User: The target is a pyridoxamine 5'-phosphate oxidase family protein from Acidimicrobiia: MSKAVDLDQLATVIGEFPFAFLVSVAEDASPHVLSVLPRFESGTLVVDGVGRHTQANVGASGRATLVWPPTDPADFSLIVDGAATCVGSTLRIEPTSGIYHRPAVDADGTRTGSDCAPISSPTP

The starting binder is a nanobody (VHH): EVQLLESGGGLVQAGDSLRLSCAASGRTFSIKSMGWFRQAPGKEREFVAAILWSGGSTYYADSVKGRFTISRDNAKNTVYLQMNSLKPEDTAIYYCAASPSSLLKLLSNEDLYDYWGQGTQVTVSS

Backbone model:
């Protein structure tokens, strides 16, 4: 079964979340994380105004991840990985994989693991 | 554990109306939303409608918008699907499902539903 990210669904579902975390990784494996307001444009996720650390990390790795956390911590997060490029301070991410994720809990609300649901993605 | 039981399916003619019911029992306090899916012979199961348990916000597939109405009765732990202006293309097994998620627009994704009923057949003849 395909796990492609459905671009129509992605554009709609990101509106359910107030913001995302943007993750990029330096060559020394150090993560850089910041809060962002991504927008969807013609099949691409766009983040304006990224700083020099993100620009350097993306320039070296060609990758970035967006994590949209839910308002209710027991609900699903949306996690999208993609090929990334920066032109100046504008970051563009072409989604390559995506997942809905939530903590699994028992009847008392104690965490017991995690639940994952695939997001349909285009191609290969 | 949650159990879901659909009822109200049957054979009707094009243009008729039919109301499906889905009763939830068991540990229902964890349910935040409920939905309906359908599967026609030889086709993949598809989303029909979803409703949030709190507030009652609804979301519909384009193919049923304006003809179908999802509703709920929280006191009875029951969700309904009112199907008007039925077409032969609506012929399918209809499944009720329940989710702990309140992210309405995500509820078209069947993978977000933890509990499923066994289905009820709806057949619409021309």
């Amino acid at each position: 079964m395909s796990k492609a990210v459905d671009l129509d669904q992605l554009a709609t579902v990101i509106g359910e979340f107030p913001f995302a975390f943007l993750v990029s990784v330096a060559e020394d494996a150090s993560p850089h994380v910041l809060s962002v307001l991504p927008r969807f444009e013609s099949g691409t996720l766009v983040v304006d105004g990224v700083g020099r650390h993100t620009q350097a990390n993306v320039g070296a790795s060609g990758r970035a991840t967006l994590v949209w956390p839910p308002t209710d911590p027991a609900d699903f997060s949306l996690i999208v990985d993609g090929a990334a490029t920066c032109v100046g301070s504008t970051l563009r991410i072409e989604p390559t994989s995506g997942i809905y994720h939530r903590p699994a809990v028992d009847a008392d609300g104690t965490r017991t693991g995690s639940d994952c649901a695939p997001i349909s993605s285009p191609t290969p | 554990e949650v159990q879901l039981l659909e009822s109200g399916g049957g054979l009707v003619q094009a243009g008729d109306s039919l109301r499906l019911s889905c009763a939830a029992s068991g540990r229902t306090f964890s349910i935040k939303s409920m939905g309906w899916f359908r599967q026609a012979p030889g086709k993949e199961r598809e989303f029909v409608a979803a409703i949030l348990w709190s507030g009652g916000s609804t979301y519909y597939a384009d193919s049923v918008k304006g003809r179908f109405t999802i509703s709920r009765d929280n006191a009875k732990n029951t969700v309904y699907l009112q199907m008007n202006s039925l077409k032969p293309e609506d012929t399918a097994i209809y499944y009720c499902a329940a989710s702990p998620s309140s992210l309405l627009k995500l509820l078209s994704n069947e993978d977000l539903y933890d509990y499923w009923g066994q289905g009820t057949q709806v057949t619409v003849s021309s």

Where do they meet?

Advisor: The nanobody works mainly through CDR3, which lies against a target helix bearing T12, V13 and E16. It covers the target's aromatic F17, F76 and Y100 and makes polar contacts with target D75 and R102. Numbering is sequential along each chain, with no antibody scheme. All structures and outcomes here are computed predictions, and none is measured.

User: Taking the start as the incumbent, the best design so far, what does R27L/S102P do?

Advisor: This mutant is predicted to weaken binding greatly, so the incumbent stays. Binder R27 in CDR1 only grazes target A107, while binder S102 in CDR3 hydrogen-bonds through its backbone to target D75. The mutant cannot be placed reliably. Proline lacks an amide hydrogen and restricts the backbone, making it a plausible cause, but the substitutions are not separated.

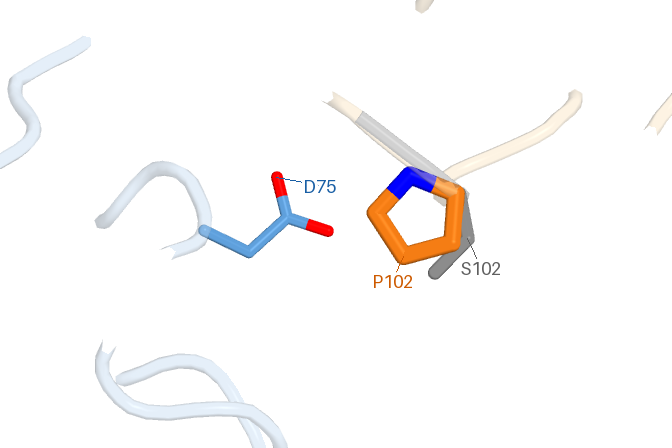
S102P near target D75, with the mutant laid onto the incumbent's pose, the old side chain gray, the new one orange and the target blue. These views use one predicted model apiece and draw its polar contacts as dashes; only those that persist from model to model count as bonds in the text.

User: What about L103K/S108G, both in CDR3?

Advisor: The pair is predicted to strengthen binding and becomes the incumbent. Binder L103 rests against target F17, D75 and F76. Lysine keeps F17, lies along target E16, and hydrogen-bonds to that residue's backbone and to target T71. Its long stem and polar tip may suit this edge of the aromatic patch. Glycine at binder 108 gives up a faint touch on target Q9, and binder N109 moves its hydrogen bond from the target P118 backbone to Q9. Binder K105 gains a backbone hydrogen bond to E16, while binder S101 leaves F76. Neither substitution can take sole credit.

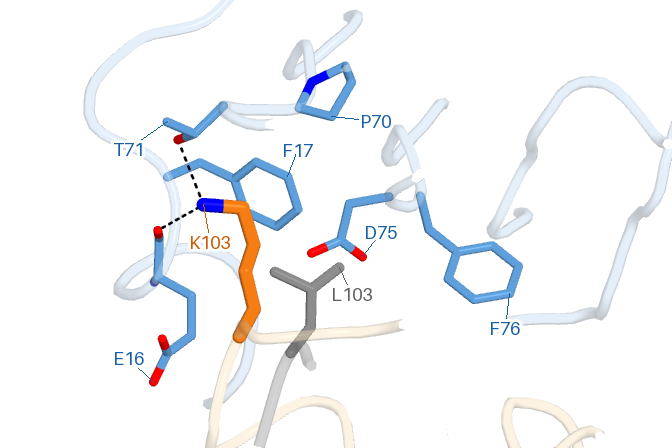
L103K among target E16, F17, T71, D75 and F76.

User: How does S101K fare?

Advisor: It is predicted to diminish binding sharply and is dropped. Binder S101 in CDR3 hydrogen-bonds to target D75. Lysine might seem a natural partner for aspartate, but the mutant has no dependable binding pose. The position may have room only for a short side chain.

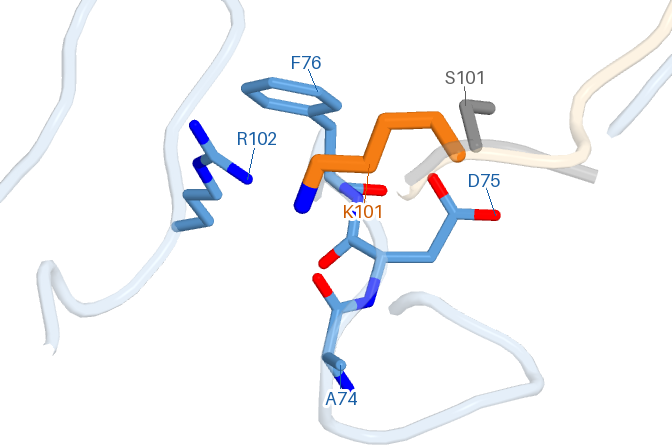
S101K laid onto the incumbent's pose, near target A74, D75, F76 and R102.

User: And P100R, next door?

Advisor: P100R is predicted to boost binding and is carried forward. The binder's proline just brushes target F76 and R102, whereas arginine reaches target D115 and forms a salt bridge. Binder S101 also regains its contact with F76. The arginine sits near the positive target R102, and binder D114 near the negative D115, but the gains apparently outweigh those repulsions.

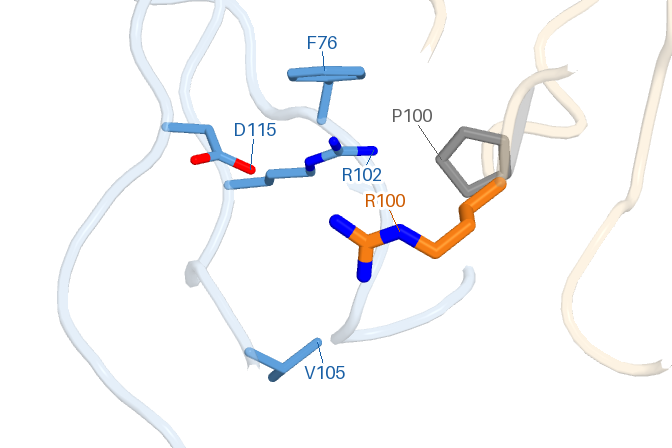
P100R with target F76, R102, V105 and D115.

User: What happens with K105A?

Advisor: Alanine is predicted to weaken binding greatly, leaving the incumbent in place. Like the lysine, this CDR3 residue lies against target T12 and E16 and makes a backbone hydrogen bond to E16. Neighbouring binder L106 does lose target F17, but the contacts hardly explain so large an effect.

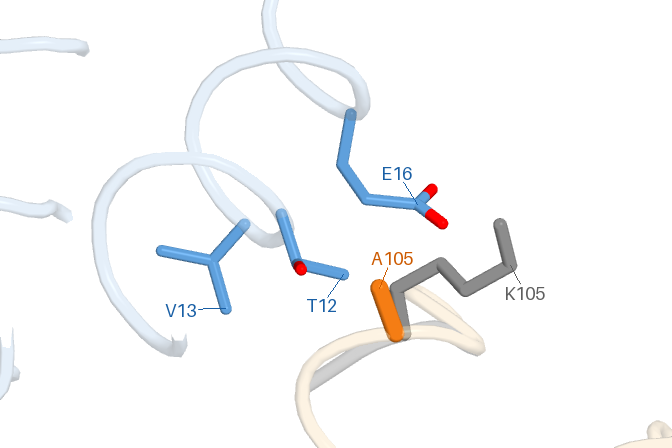
K105A beside target T12, V13 and E16.

User: And K105R at the same position?

Advisor: It too is predicted to weaken binding greatly, so lysine stays. The contacts with target T12 and E16 persist, while binder N109 switches its hydrogen bond from target Q9 to the target P118 backbone. Positive charge alone seems insufficient, though the contacts do not reveal why lysine is preferred.

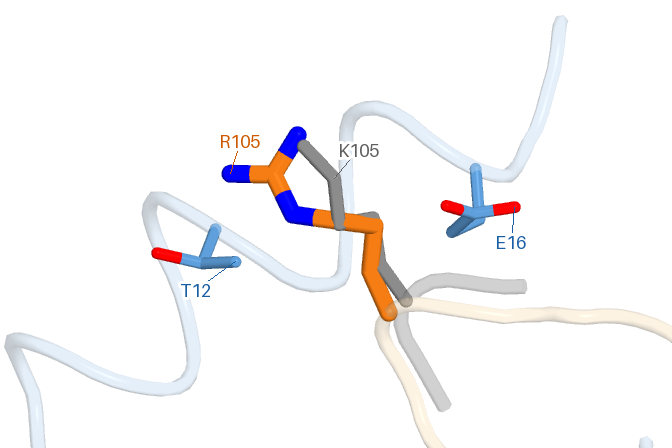
K105R beside target T12 and E16.

User: What does G108I/D111E/Y113L do, further along CDR3?

Advisor: This mutant is predicted to strengthen binding, and all three substitutions enter the incumbent. Where glycine has no lasting contact, binder I108 sits against target Q9 and T12. Binder E111 touches target A117 as the aspartate does, and neither residue at binder 113 holds a target contact. Binder N109 recovers its bond to the target P118 backbone, and binder D114 is no longer close to target D115. Added packing on the helix is a plausible explanation, although isoleucine is not tested alone.

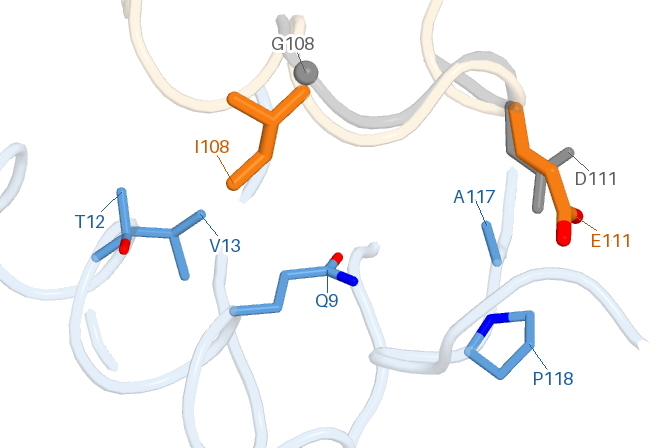
D111E and G108I with target Q9, T12, V13, A117 and P118.

User: How about R27K in CDR1?

Advisor: Predicted binding is essentially unchanged, and the incumbent keeps arginine. Binder R27 now hydrogen-bonds to the backbone of target A107, which lysine only grazes. That bond therefore seems to contribute little.

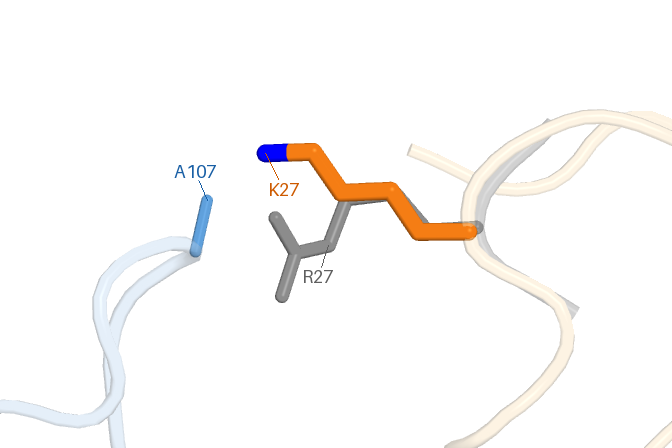
R27K near target A107.

User: What is the effect of R100F/S102T/L104M?

Advisor: Together they are predicted to diminish binding substantially, and none is kept. Binder T102 and M104 preserve the backbone hydrogen bonds to target D75 and E16, respectively. Binder F100, however, merely brushes target R102 and cannot form the salt bridge to target D115. Binder R27 also loses its bond to target A107. The missing salt bridge is the likeliest cause, given the earlier gain from P100R alone.

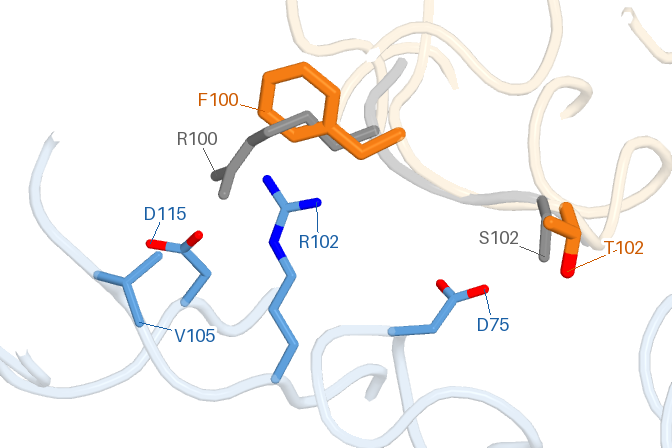
R100F and S102T with target D75, R102, V105 and D115.

User: And Y59F/K105S/L112F?

Advisor: The combination is predicted to weaken binding severely and is set aside. In the incumbent, Y59 in CDR2 skims target T12, K105 lies on target T12 and E16, and L112 nestles against target F76 and Y100. The mutant has no trustworthy pose to compare. Losing the lysine fits the other results at binder 105, though a bulkier residue at 112 could also crowd the aromatic patch.

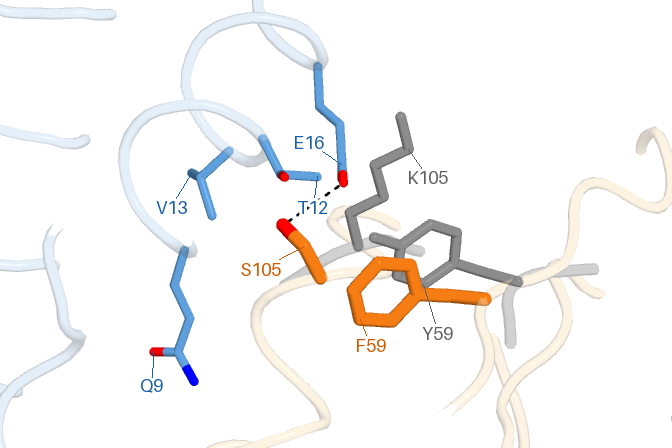
K105S and Y59F with target Q9, T12, V13 and E16.

User: What does L106T do?

Advisor: It is predicted to diminish binding, so leucine stays. Binder L106, in the middle of CDR3, contacts target V13, E16, F17, F76 and Y100, bridging the helix and the aromatic patch. Threonine retains only V13 and Y100, probably because it is too short and polar to fill this largely hydrophobic space. A salt bridge gained between binder K32 and target D72 does not make up the difference.

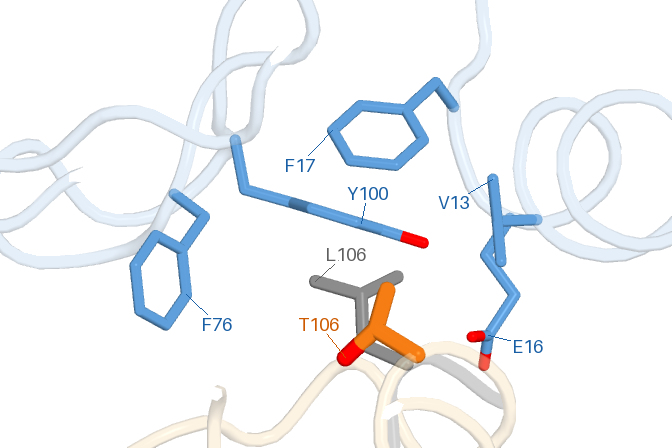
L106T among target V13, E16, F17, F76 and Y100.

User: How does Y59R/L104I/L106Q compare with the incumbent?

Advisor: This mutant is predicted to weaken binding greatly and is discarded. Binder R59 is as marginal to target T12 as the tyrosine, and binder I104 keeps the backbone bond to target E16. Binder Q106 touches target V13 and Y100 and adds a backbone bond to E16, but loses target F17 and F76. Elsewhere, binder R27 loses its bond to target A107, and binder D114 approaches the like-charged target D115. A polar amide in the leucine's place may be the main cost, though the other substitutions could contribute.

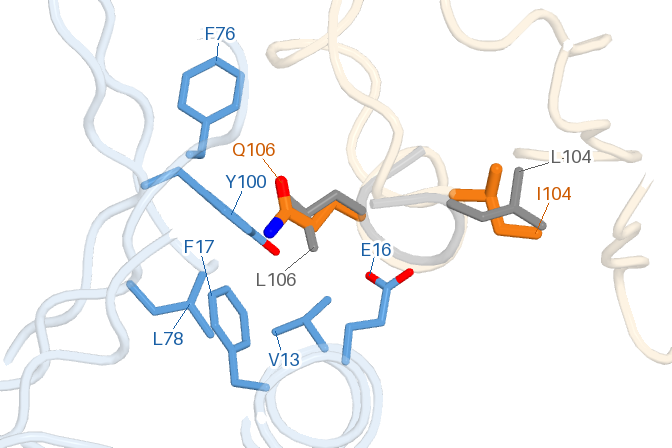
L106Q and L104I with target V13, E16, F17, F76 and Y100.

User: What about L106R/L112V?

Advisor: The pair is predicted to diminish binding drastically, and the incumbent stands. Both binder leucines lean on target F76 and Y100, and no reliable pose emerges without them. Arginine would put a charge into a hydrophobic space, while valine would shorten the reach to the rings. Their separate effects are unknown.

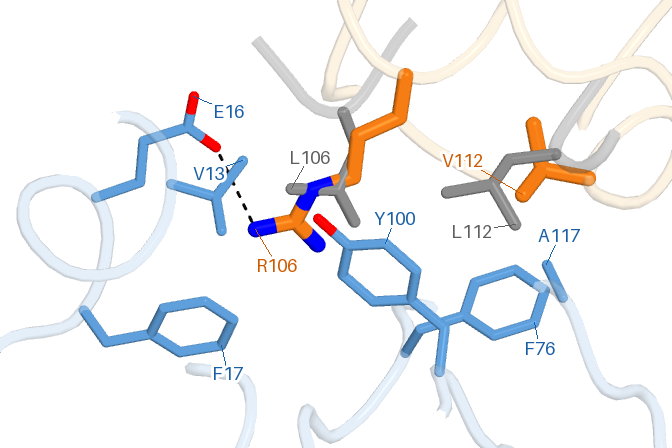
L106R and L112V with target V13, F17, F76, Y100 and A117.

User: And S102T on its own?

Advisor: It is predicted to leave binding about the same, so serine remains. Binder T102 keeps the backbone hydrogen bond to target D75 and adds a side-chain bond to it, with no evident benefit. This suggests that the loss with R100F/S102T/L104M comes from one or both of the other substitutions.

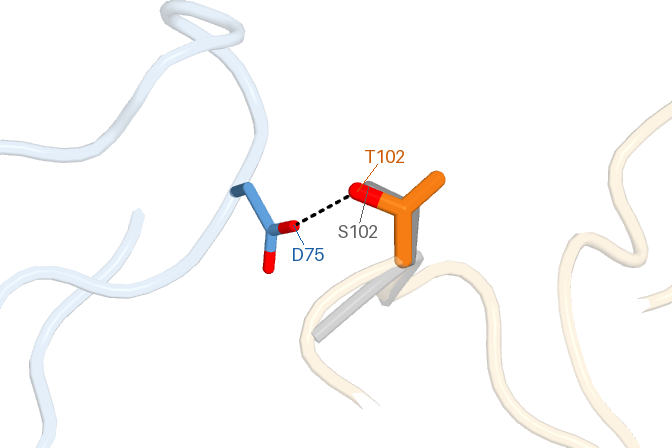
S102T beside target D75.

User: What happens with S101D/K103S/K105N?

Advisor: These substitutions are predicted to weaken binding greatly and are not adopted. In the incumbent, S101 bonds to target D75, K103 engages target E16 and F17, and K105 lies on target T12 and E16. The mutant's placement is too uncertain to give contacts. Adding an acid beside D75 while removing two lysines near E16 probably makes a poor match for this acidic surface.

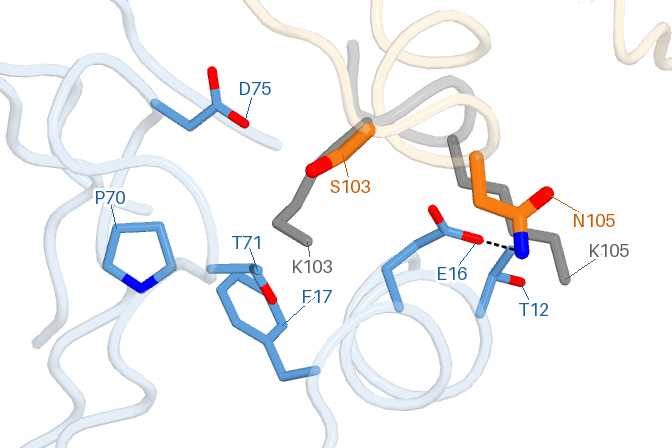
K105N and K103S with target T12, E16, F17, T71 and D75.

User: How does R27V/I108Y fare?

Advisor: It is predicted to diminish binding, and the incumbent is retained. Binder V27 loses the hydrogen bond to target A107, and binder Y108 fails to keep isoleucine's hold on target Q9 and T12. Binder N109 also loses its bond to the target P118 backbone. Since R27K gives up the A107 bond at no clear cost, the tyrosine is the likelier cause, though it is not isolated.

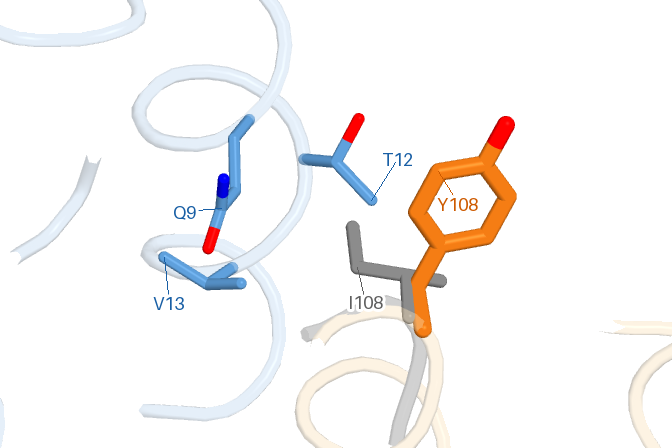
I108Y near target Q9, T12 and V13.

User: Which design is best overall?

Advisor: The incumbent, carrying P100R/L103K/S108I/D111E/Y113L, a set predicted to strengthen binding greatly over the start, with a confidently modelled interface: EVQLLESGGGLVQAGDSLRLSCAASGRTFSIKSMGWFRQAPGKEREFVAAILWSGGSTYYADSVKGRFTISRDNAKNTVYLQMNSLKPEDTAIYYCAASRSSKLKLLINEELLDYWGQGTQVTVSS

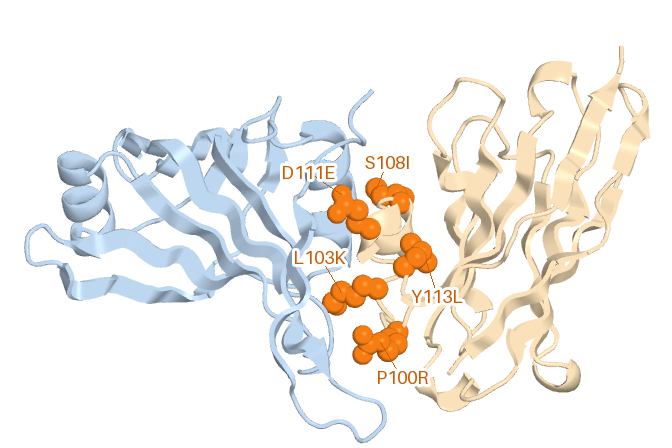
The whole final complex, with the target pale blue, the binder pale orange and the side chains that differ from the start as orange spheres.

User: So what does this target want from a binder?

Advisor: The predictions favor a CDR3 with a hydrophobic centre and a polar rim. At the centre, binder L106 and L112 cover target F76 and Y100, with L106 also reaching target V13 and F17. Binder I108 adds packing on the helix, although the evidence for 108 and 112 comes only from combined substitutions.

Around the rim, they favor arginine at binder 100 to pair with target D115, and lysines at binder 103 and 105 beside target E16. Small hydroxyl residues suit the approach to target D75: serine at binder 101, and serine or threonine at 102. Binder N109 bonds to target Q9 and P118, and binder D114 pairs with target R102, but neither position is varied.

The predictions argue against polar or charged residues at binder 106, lysine at 101, and replacing K105, even with arginine. Less directly, they disfavor phenylalanine at binder 100, aspartate at 101, proline at 102 and tyrosine at 108.